# Reading a nanobody interface on a DUF6980 protein

How can a binder cover a surface where oily side chains lie among charges of both signs? Burying nonpolar groups is favorable, but taking water from a charge is costly unless a partner replaces it. A nanobody (VHH) meets this problem on the helices and loops of its target, a DUF6980 domain-containing protein from Alphaproteobacteria.

Target sequence: MIESTLRDDFPDLFRFIDRGECGLGYSARFREFHLAIEPGSSAVQGLTFCPFSGKPLPSSLRNVFFDALEAMGLINGLADVDKAPAEFQSELWWLSRGLPA

Starting nanobody: QVQLVESGGRLVQTGGSLRLSCAASGDTFSILINGWFRQAPGKEREFVAAIDVASGSTYYADSVAGRFTISRDNAKNTVALQMNSLKPEDTAIYYCAALVRISPSRSLRYWGQGTQVTVSS

Co-folded model of the target and the binder:
């Protein structure tokens, strides 16, 4: 599974993400590593390198995700995410397409 | 790059049927979603229908649901829009669209030139 490969490649990063004690996170839907900007806010800063190993992280698919929603008539960004097909509610939408990093 | 060429637009009477076709050429293996949009005079371009190339799932605007059917022939790289029970409000230029993955993190939407559909009362 691709997530287990990411966990093997970035073990320190996922240790902190799993603890939930800092602002580090991973969105499986977007294949995106991020840092929360403010407590109580949904705002995040995308990460391009692991802060522990210095290795590059896979590119975020956030823009492709919203482009796909728009291509299906869902043009209101975050407000339309709940209306997206079931596979778009998880990593399935990009795993099922065989999208290598 | 992907090029899209629509065909099949013409004048039809209310209640009639029409089939639009769109041929895709170029880097067609990177197409994620094909769709149809339309633009009536004085209005903004609006979504009509889409088909997800990987899953085959289809999506329709409420105004056309049950009357229009989108389909794709993967071998020919063509997408079609079957339009039944046409109404004067369906009069518009219809545009074929393709969302194409251009890099690991980026996509781009390509448009055809459009084909005119006119529904007379």
């Amino acid at each position: 599974m691709i997530e287990s490969t990411l966990r093997d490649d970035f073990p320190d990063l996922f240790r902190f993400i799993d603890r939930g004690e800092c602002g580090l996170g991973y969105s499986a839907r977007f294949r995106e590593f991020h840092l929360a900007i403010e407590p109580g806010s949904s705002a995040v800063q995308g990460l391009t390198f692991c802060p522990f190993s210095g290795k590059p992280l896979p590119s975020s698919l956030r823009n492709v995700f919203f482009d796909a929603l728009e291509a299906m008539g869902l043009i209101n960004g975050l407000a339309d995410v709940d209306k997206a097909p079931a596979e778009f509610q998880s990593e399935l939408w990009w795993l099922s397409r065989g999208l290598p990093a | 790059q992907v090029q899209l060429v629509e065909s099949g637009g013409r004048l039809v009477q209310t209640g009639g049927s029409l089939r639009l076709s769109c041929a895709a050429s170029g880097d067609t293996f990177s197409i994620l979603i094909n769709g149809w949009f339309r633009q009536a005079p004085g209005k903004e371009r609006e979504f009509v229908a889409a088909i997800d190339v990987a899953s085959g799932s289809t999506y329709y605007a409420d105004s056309v649901a049950g009357r229009f059917t989108i389909s794709r022939d993967n071998a020919k790289n063509t997408v079609a829009l079957q339009m039944n029970s046409l109404k004067p409000e369906d009069t518009a230029i219809y545009y074929c669209a393709a969302l194409v993955r251009i890099s690991p993190s980026r996509s781009l939407r390509y448009w055809g030139q459009g084909t005119q559909v006119t529904v007379s009362s």

All structures and effects come from comparing computer predictions, not from measurements. Numbering is sequential along each chain rather than by an antibody scheme. Each step mutates the nanobody and is judged against the current lead, initially the starting design.

## CDR2 and CDR1

What does Asp52Glu in CDR2 do?

Result: Predicted binding is greatly reduced. Asp52 forms a salt bridge with target Arg97 while lying near the like-charged Glu87, and the glutamate variant has no reliable docked structure. The charge is unchanged, so the extra length probably misplaces it between these neighbors.

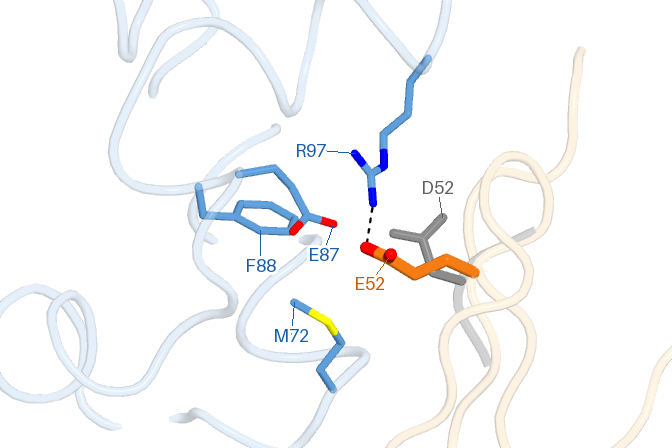
Asp52Glu near target Met72, Glu87, Phe88 and Arg97, with the old side chain gray, the new one orange and target residues blue. In every panel, a dashed line is a polar contact in that particular model; some don't hold up in repeat predictions, and the text doesn't count them.

How does Ala54Ile, in the same loop, compare?

Result: It ranks lower. Both side chains rest against target Arg97, so the added bulk finds no new partner. Nanobody Ser107 also loses its packing against target Val64, which may reflect a small readjustment of the interface.

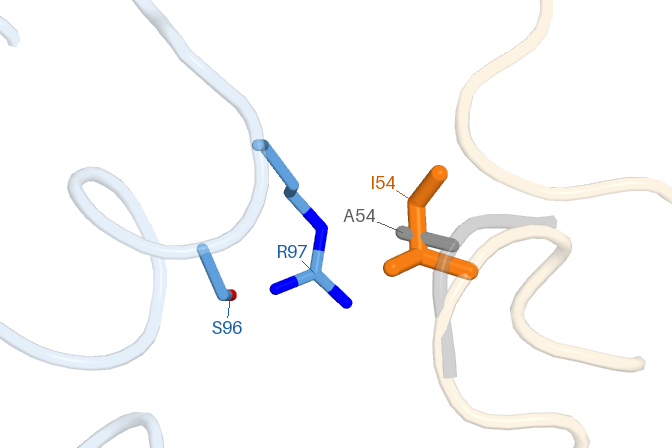
Ala54Ile beside target Ser96 and Arg97.

What follows from Ile33Thr in CDR1?

Result: Predicted affinity decreases sharply. Ile33 covers target Ala68, Ala71 and Met72, a nonpolar helical patch, and with threonine the complex cannot be modelled with confidence. A smaller side chain bearing a hydroxyl is probably a poor cover for this surface.

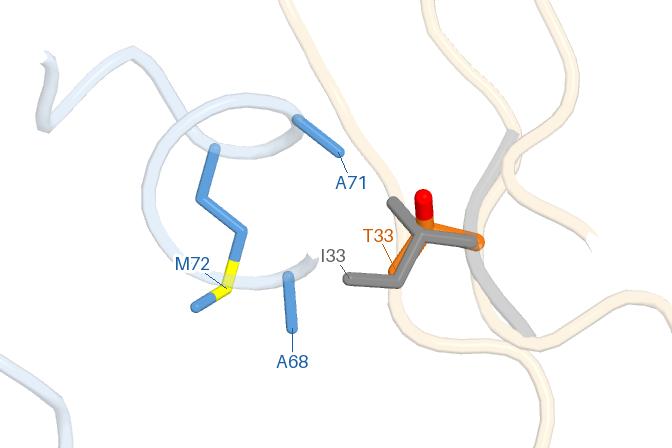
Ile33Thr, overlaid on the earlier design's pose, with target Ala68, Ala71 and Met72.

## The CDR3 loop

What is the effect of Arg101Trp?

Result: Predicted binding is improved, and this variant becomes the current lead. Arginine touches target Leu99 and hydrogen-bonds to the backbone of Pro100, but sits near the positive Arg31. Tryptophan nestles among target Leu61, Val64, Trp93, Trp94, Arg97, Leu99 and Pro100. Filling this largely hydrophobic pocket and removing the repulsion apparently outweigh losing both that hydrogen bond and the salt bridge from nanobody Arg109 to target Glu70.

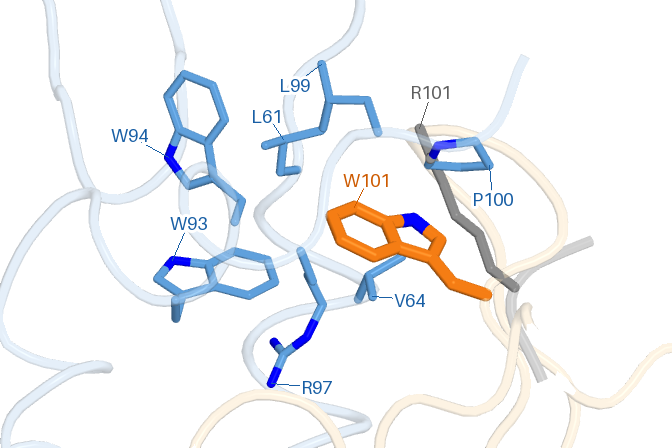
Arg101Trp among target Leu61, Val64, Trp93, Trp94, Arg97, Leu99 and Pro100.

With Trp101 carried forward, how does Leu99Phe fare?

Result: The variant ranks lower. The nanobody's Leu99 lies against target Asp67, Ala68 and Ala71, and phenylalanine keeps these contacts while adding Val64. The contacts alone do not explain the drop, though a rigid ring may fit the helix less comfortably.

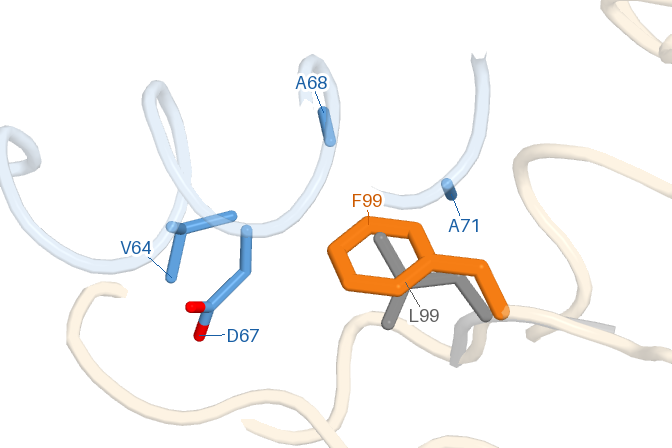
Leu99Phe against target Val64, Asp67, Ala68 and Ala71.

Where does Ser107Arg leave the design?

Result: It ranks far lower. Ser107 touches target Val64 and hydrogen-bonds to Asp67. Arginine could in principle pair with that aspartate, yet no dependable binding arrangement emerges, suggesting too little room for a long side chain.

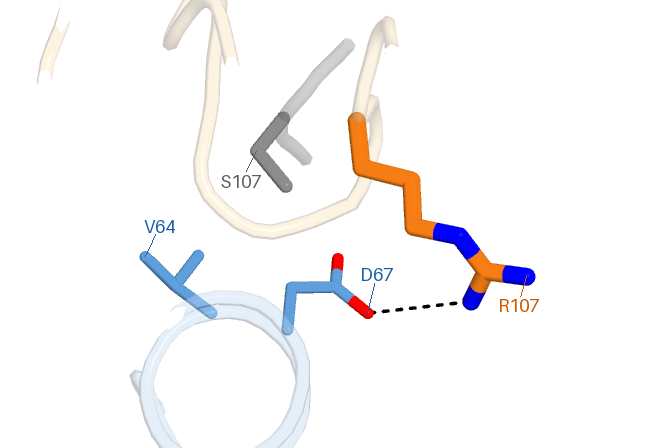
Ser107Arg near target Val64 and Asp67.

What happens with Arg109Trp?

Result: Predicted binding is heavily reduced. In the current lead, Arg109 only grazes target Asp67, Glu70 and Ala71, yet the tryptophan variant cannot be placed reliably. Such faint contacts do not explain the loss, although a positive charge may be useful near the two acids.

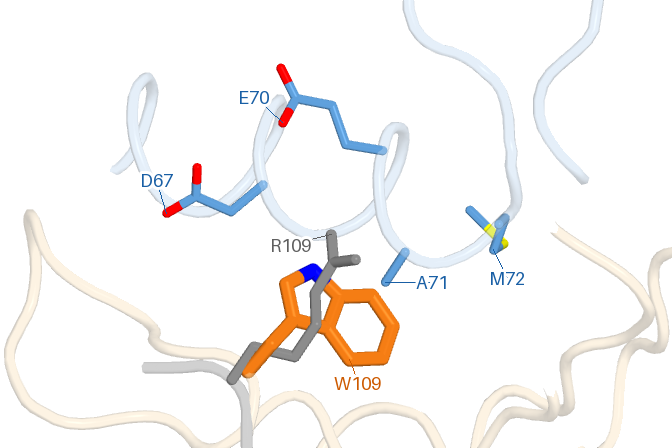
Arg109Trp, overlaid on the earlier design's pose, with target Asp67, Glu70, Ala71 and Met72.

## Across CDR2 and CDR3

How does Ser55Arg in CDR2 affect the ranking?

Result: Predicted binding is essentially unchanged, and the mutation is not kept. Serine hydrogen-bonds to target Glu87, whereas arginine lies along it, forms a salt bridge with it and hydrogen-bonds to Ser96. The cost of desolvating and ordering a flexible, charged side chain may cancel these gains.

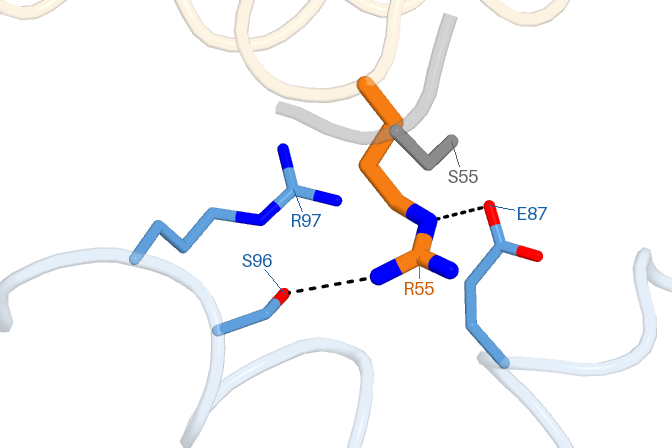
Ser55Arg beside target Glu87, Ser96 and Arg97.

What does Ser107Asn do in CDR3?

Result: Predicted affinity decreases steeply. Asparagine can donate hydrogen bonds, as serine does to target Asp67, but the modelled docking becomes uncertain. As with arginine, size is the likely obstacle beside target Val64.

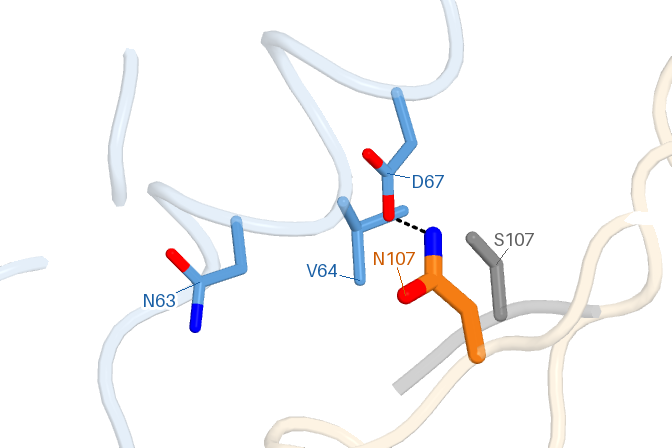
Ser107Asn near target Asn63, Val64 and Asp67.

How does Ala50Leu in CDR2 compare?

Result: It ranks much lower. Ala50 meets target Met72, which nanobody Ile33, Phe47 and Tyr59 also surround. Leucine yields no trustworthy complex, probably because it claims space that the methionine needs.

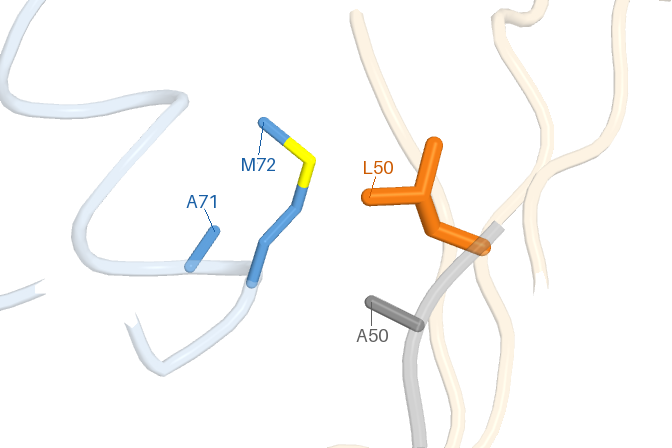
Ala50Leu beside target Ala71 and Met72.

What is the outcome of Trp101Gly in CDR3?

Result: Predicted binding is greatly reduced. Glycine makes no lasting contact with the target and vacates the pocket around its Trp93 and Trp94. The nanobody shifts, and its Ser107 loses the packing against target Val64, supporting the view that tryptophan anchors this loop.

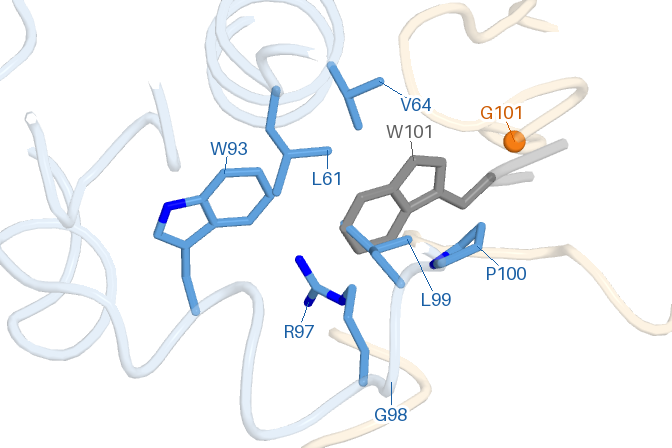
Trp101Gly with target Leu61, Val64, Trp93, Arg97, Leu99 and Pro100.

And Pro104Phe, further along CDR3?

Result: Predicted affinity decreases markedly. Proline only brushes the target, around Arg31, Ser59 to Leu61, Val64, Pro100 and Ala101, and phenylalanine keeps just faint contact with Leu61, Pro100 and Ala101. Nanobody Trp101 also loses target Val64, so proline's rigid ring may serve mainly to shape the loop.

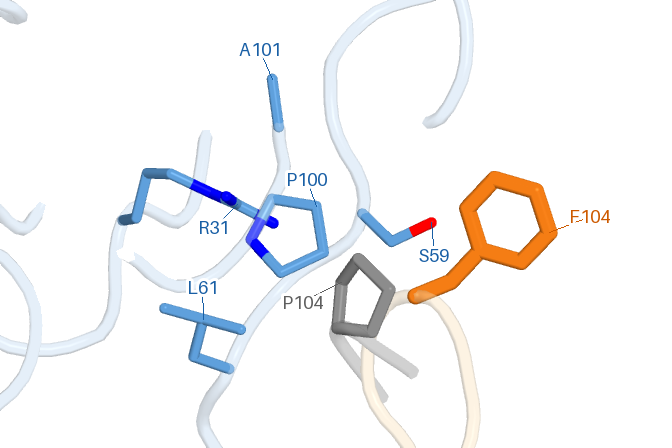
Pro104Phe near target Arg31, Ser59, Leu61, Pro100 and Ala101.

What does Leu99Asp do to the nanobody?

Result: The design ranks far lower. Leucine's packing against the target helix gives way to an uncertain docking. Aspartate would put a negative charge beside target Asp67 and against the nonpolar Ala68 and Ala71, both plausible penalties.

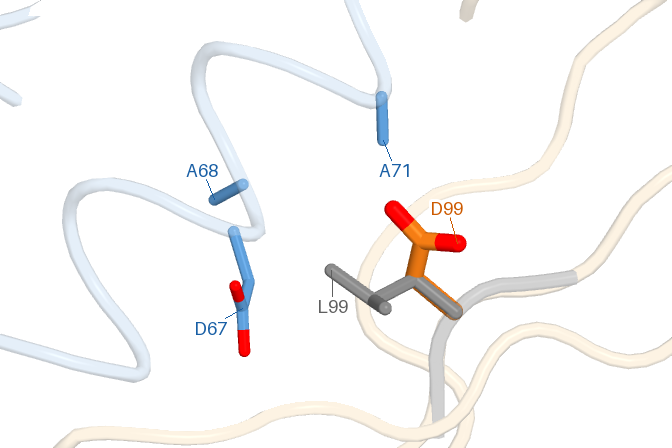
Leu99Asp, overlaid on the earlier design's pose, with target Asp67, Ala68 and Ala71.

## The Glu87 region and the Asp67 helix

How does Ser55Tyr in CDR2 fare?

Result: Predicted affinity increases, making this the current lead. In place of serine's hydrogen bond to target Glu87, tyrosine lies against Glu87, Leu92 and Ser96 and hydrogen-bonds to Ser96 and the Leu92 backbone. Unlike arginine, it reaches Leu92 and brings no charge to desolvate, which may account for the difference.

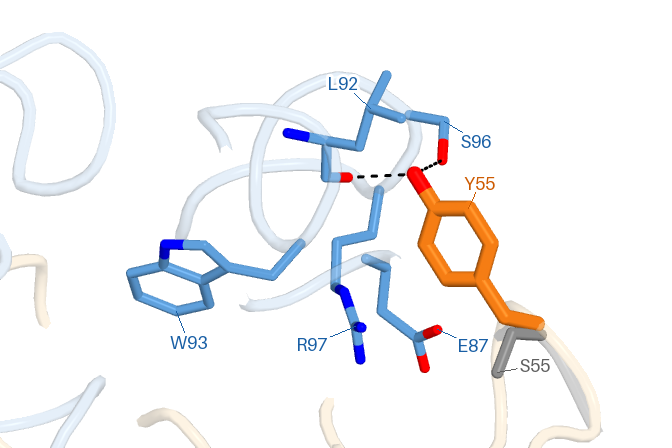
Ser55Tyr with target Glu87, Leu92, Trp93, Ser96 and Arg97.

With Trp101 and Tyr55 in place, what does Thr58Val do?

Result: The ranking is about the same, so threonine stays. This CDR2 residue only skims target Pro85, and valine has no persistent target contact. Exchanging a hydroxyl for a methyl seems to matter little this far out.

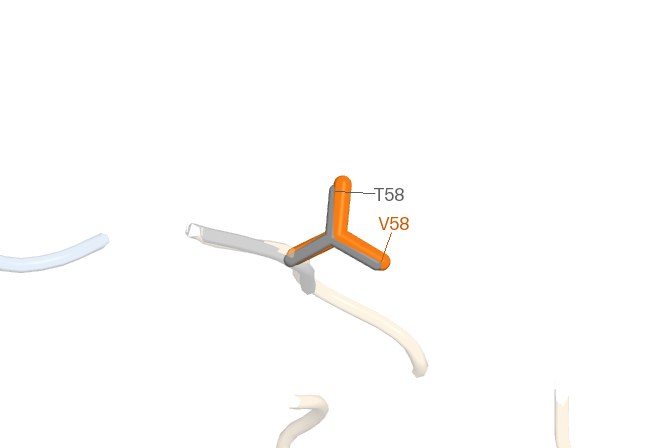
Thr58Val, with no target residue close enough to be drawn.

What about Leu99Pro in CDR3?

Result: Predicted binding is severely reduced, and no reliable complex forms in the model. Proline probably cannot reproduce leucine's cover of target Asp67, Ala68 and Ala71, and it may distort the backbone leading to nanobody Trp101.

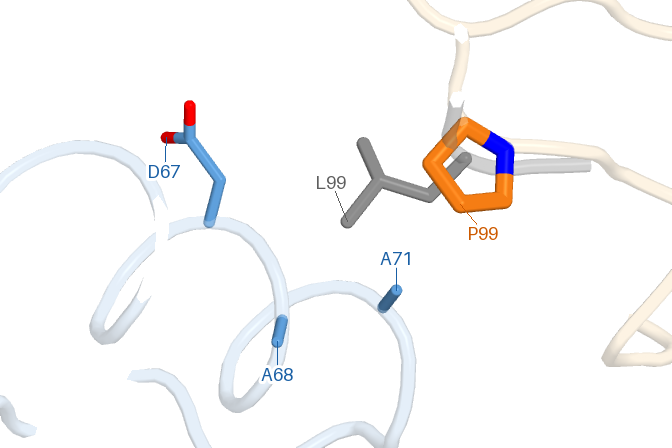
Leu99Pro, overlaid on the earlier design's pose, with target Asp67, Ala68 and Ala71.

How does Tyr55Val in CDR2 compare?

Result: It ranks lower. Valine still touches target Glu87 but gives up the packing and hydrogen bonds at Leu92 and Ser96. Tyrosine's advantage thus appears to rest on reach and its hydroxyl, beyond simple hydrophobicity.

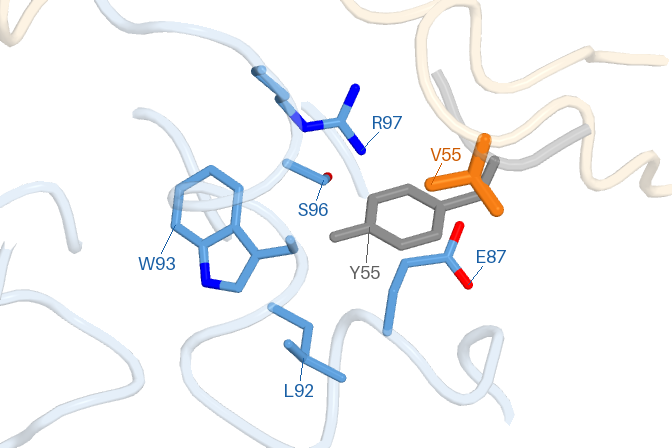
Tyr55Val with target Glu87, Leu92, Trp93, Ser96 and Arg97.

What follows from Ser57Glu, also in CDR2?

Result: Predicted affinity decreases. Serine rests on target Pro85 and hydrogen-bonds to Glu87. Glutamate loses both interactions and brings its negative charge near Glu87, likely turning an attraction into a repulsion.

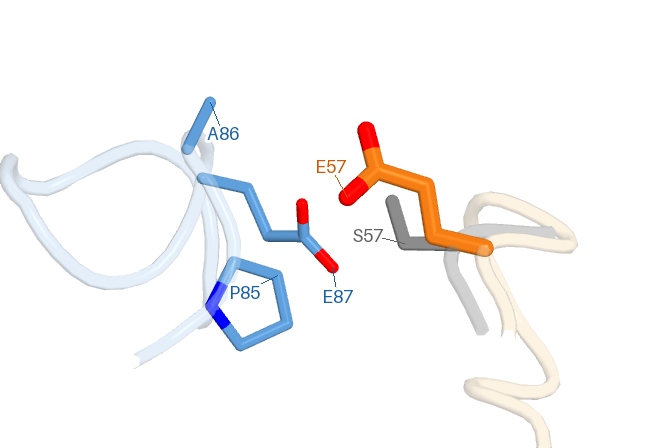
Ser57Glu near target Pro85, Ala86 and Glu87.

What is the effect of Ser107Phe in CDR3?

Result: Predicted binding is greatly reduced. Serine fits against target Val64 and Asp67 and hydrogen-bonds to the latter. Phenylalanine cannot make that bond and leaves the docking unresolved. Charged, polar and aromatic replacements all fare similarly here, which points to limited space.

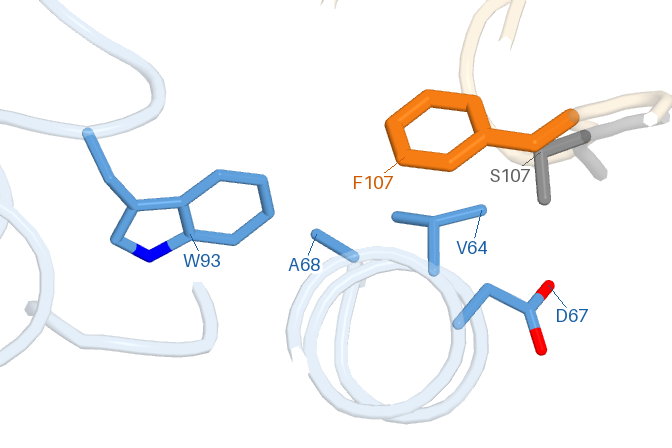
Ser107Phe near target Val64, Asp67, Ala68 and Trp93.

## The whole interface

The best design carries Arg101Trp and Ser55Tyr. It ranks far higher than the starting nanobody, and its interface is predicted with confidence.

Final nanobody: QVQLVESGGRLVQTGGSLRLSCAASGDTFSILINGWFRQAPGKEREFVAAIDVAYGSTYYADSVAGRFTISRDNAKNTVALQMNSLKPEDTAIYYCAALVWISPSRSLRYWGQGTQVTVSS

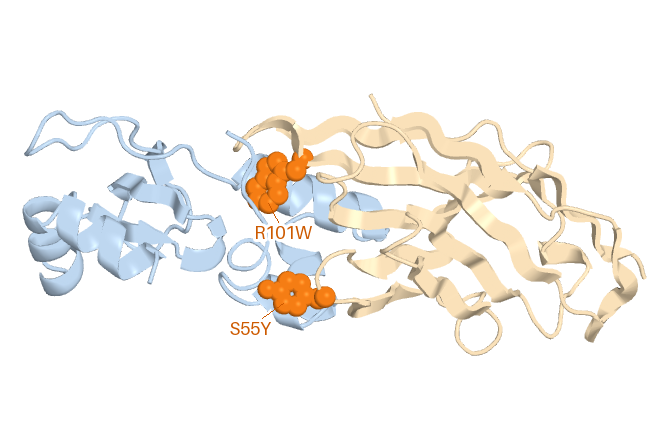
The final complex, with the target pale blue, the nanobody pale orange and the side chains that differ from the start as orange spheres.

The predictions favor large aromatics at two nanobody positions: tryptophan at 101, filling the pocket around target Trp93 and Trp94, and tyrosine at 55, packing and hydrogen-bonding at target Leu92 and Ser96. Over target Ala68, Ala71 and Met72, they favor closely fitted nonpolar residues, namely nanobody Ile33, Leu99 and the small Ala50, with Phe47 and Tyr59 also enclosing the methionine.

At the polar contacts they favor short side chains: nanobody Asp52 for target Arg97, Ser57 for target Glu87 and Ser107 for target Asp67. Nanobody Pro104 and Arg109 appear worth keeping despite their faint contacts.

The changes to avoid, by these predictions, are added bulk at nanobody positions 50, 52, 54, 99 and 107, shrinking either aromatic, polar groups on the nonpolar helical patch, proline at 99, and new negative charges beside target Asp67 or Glu87.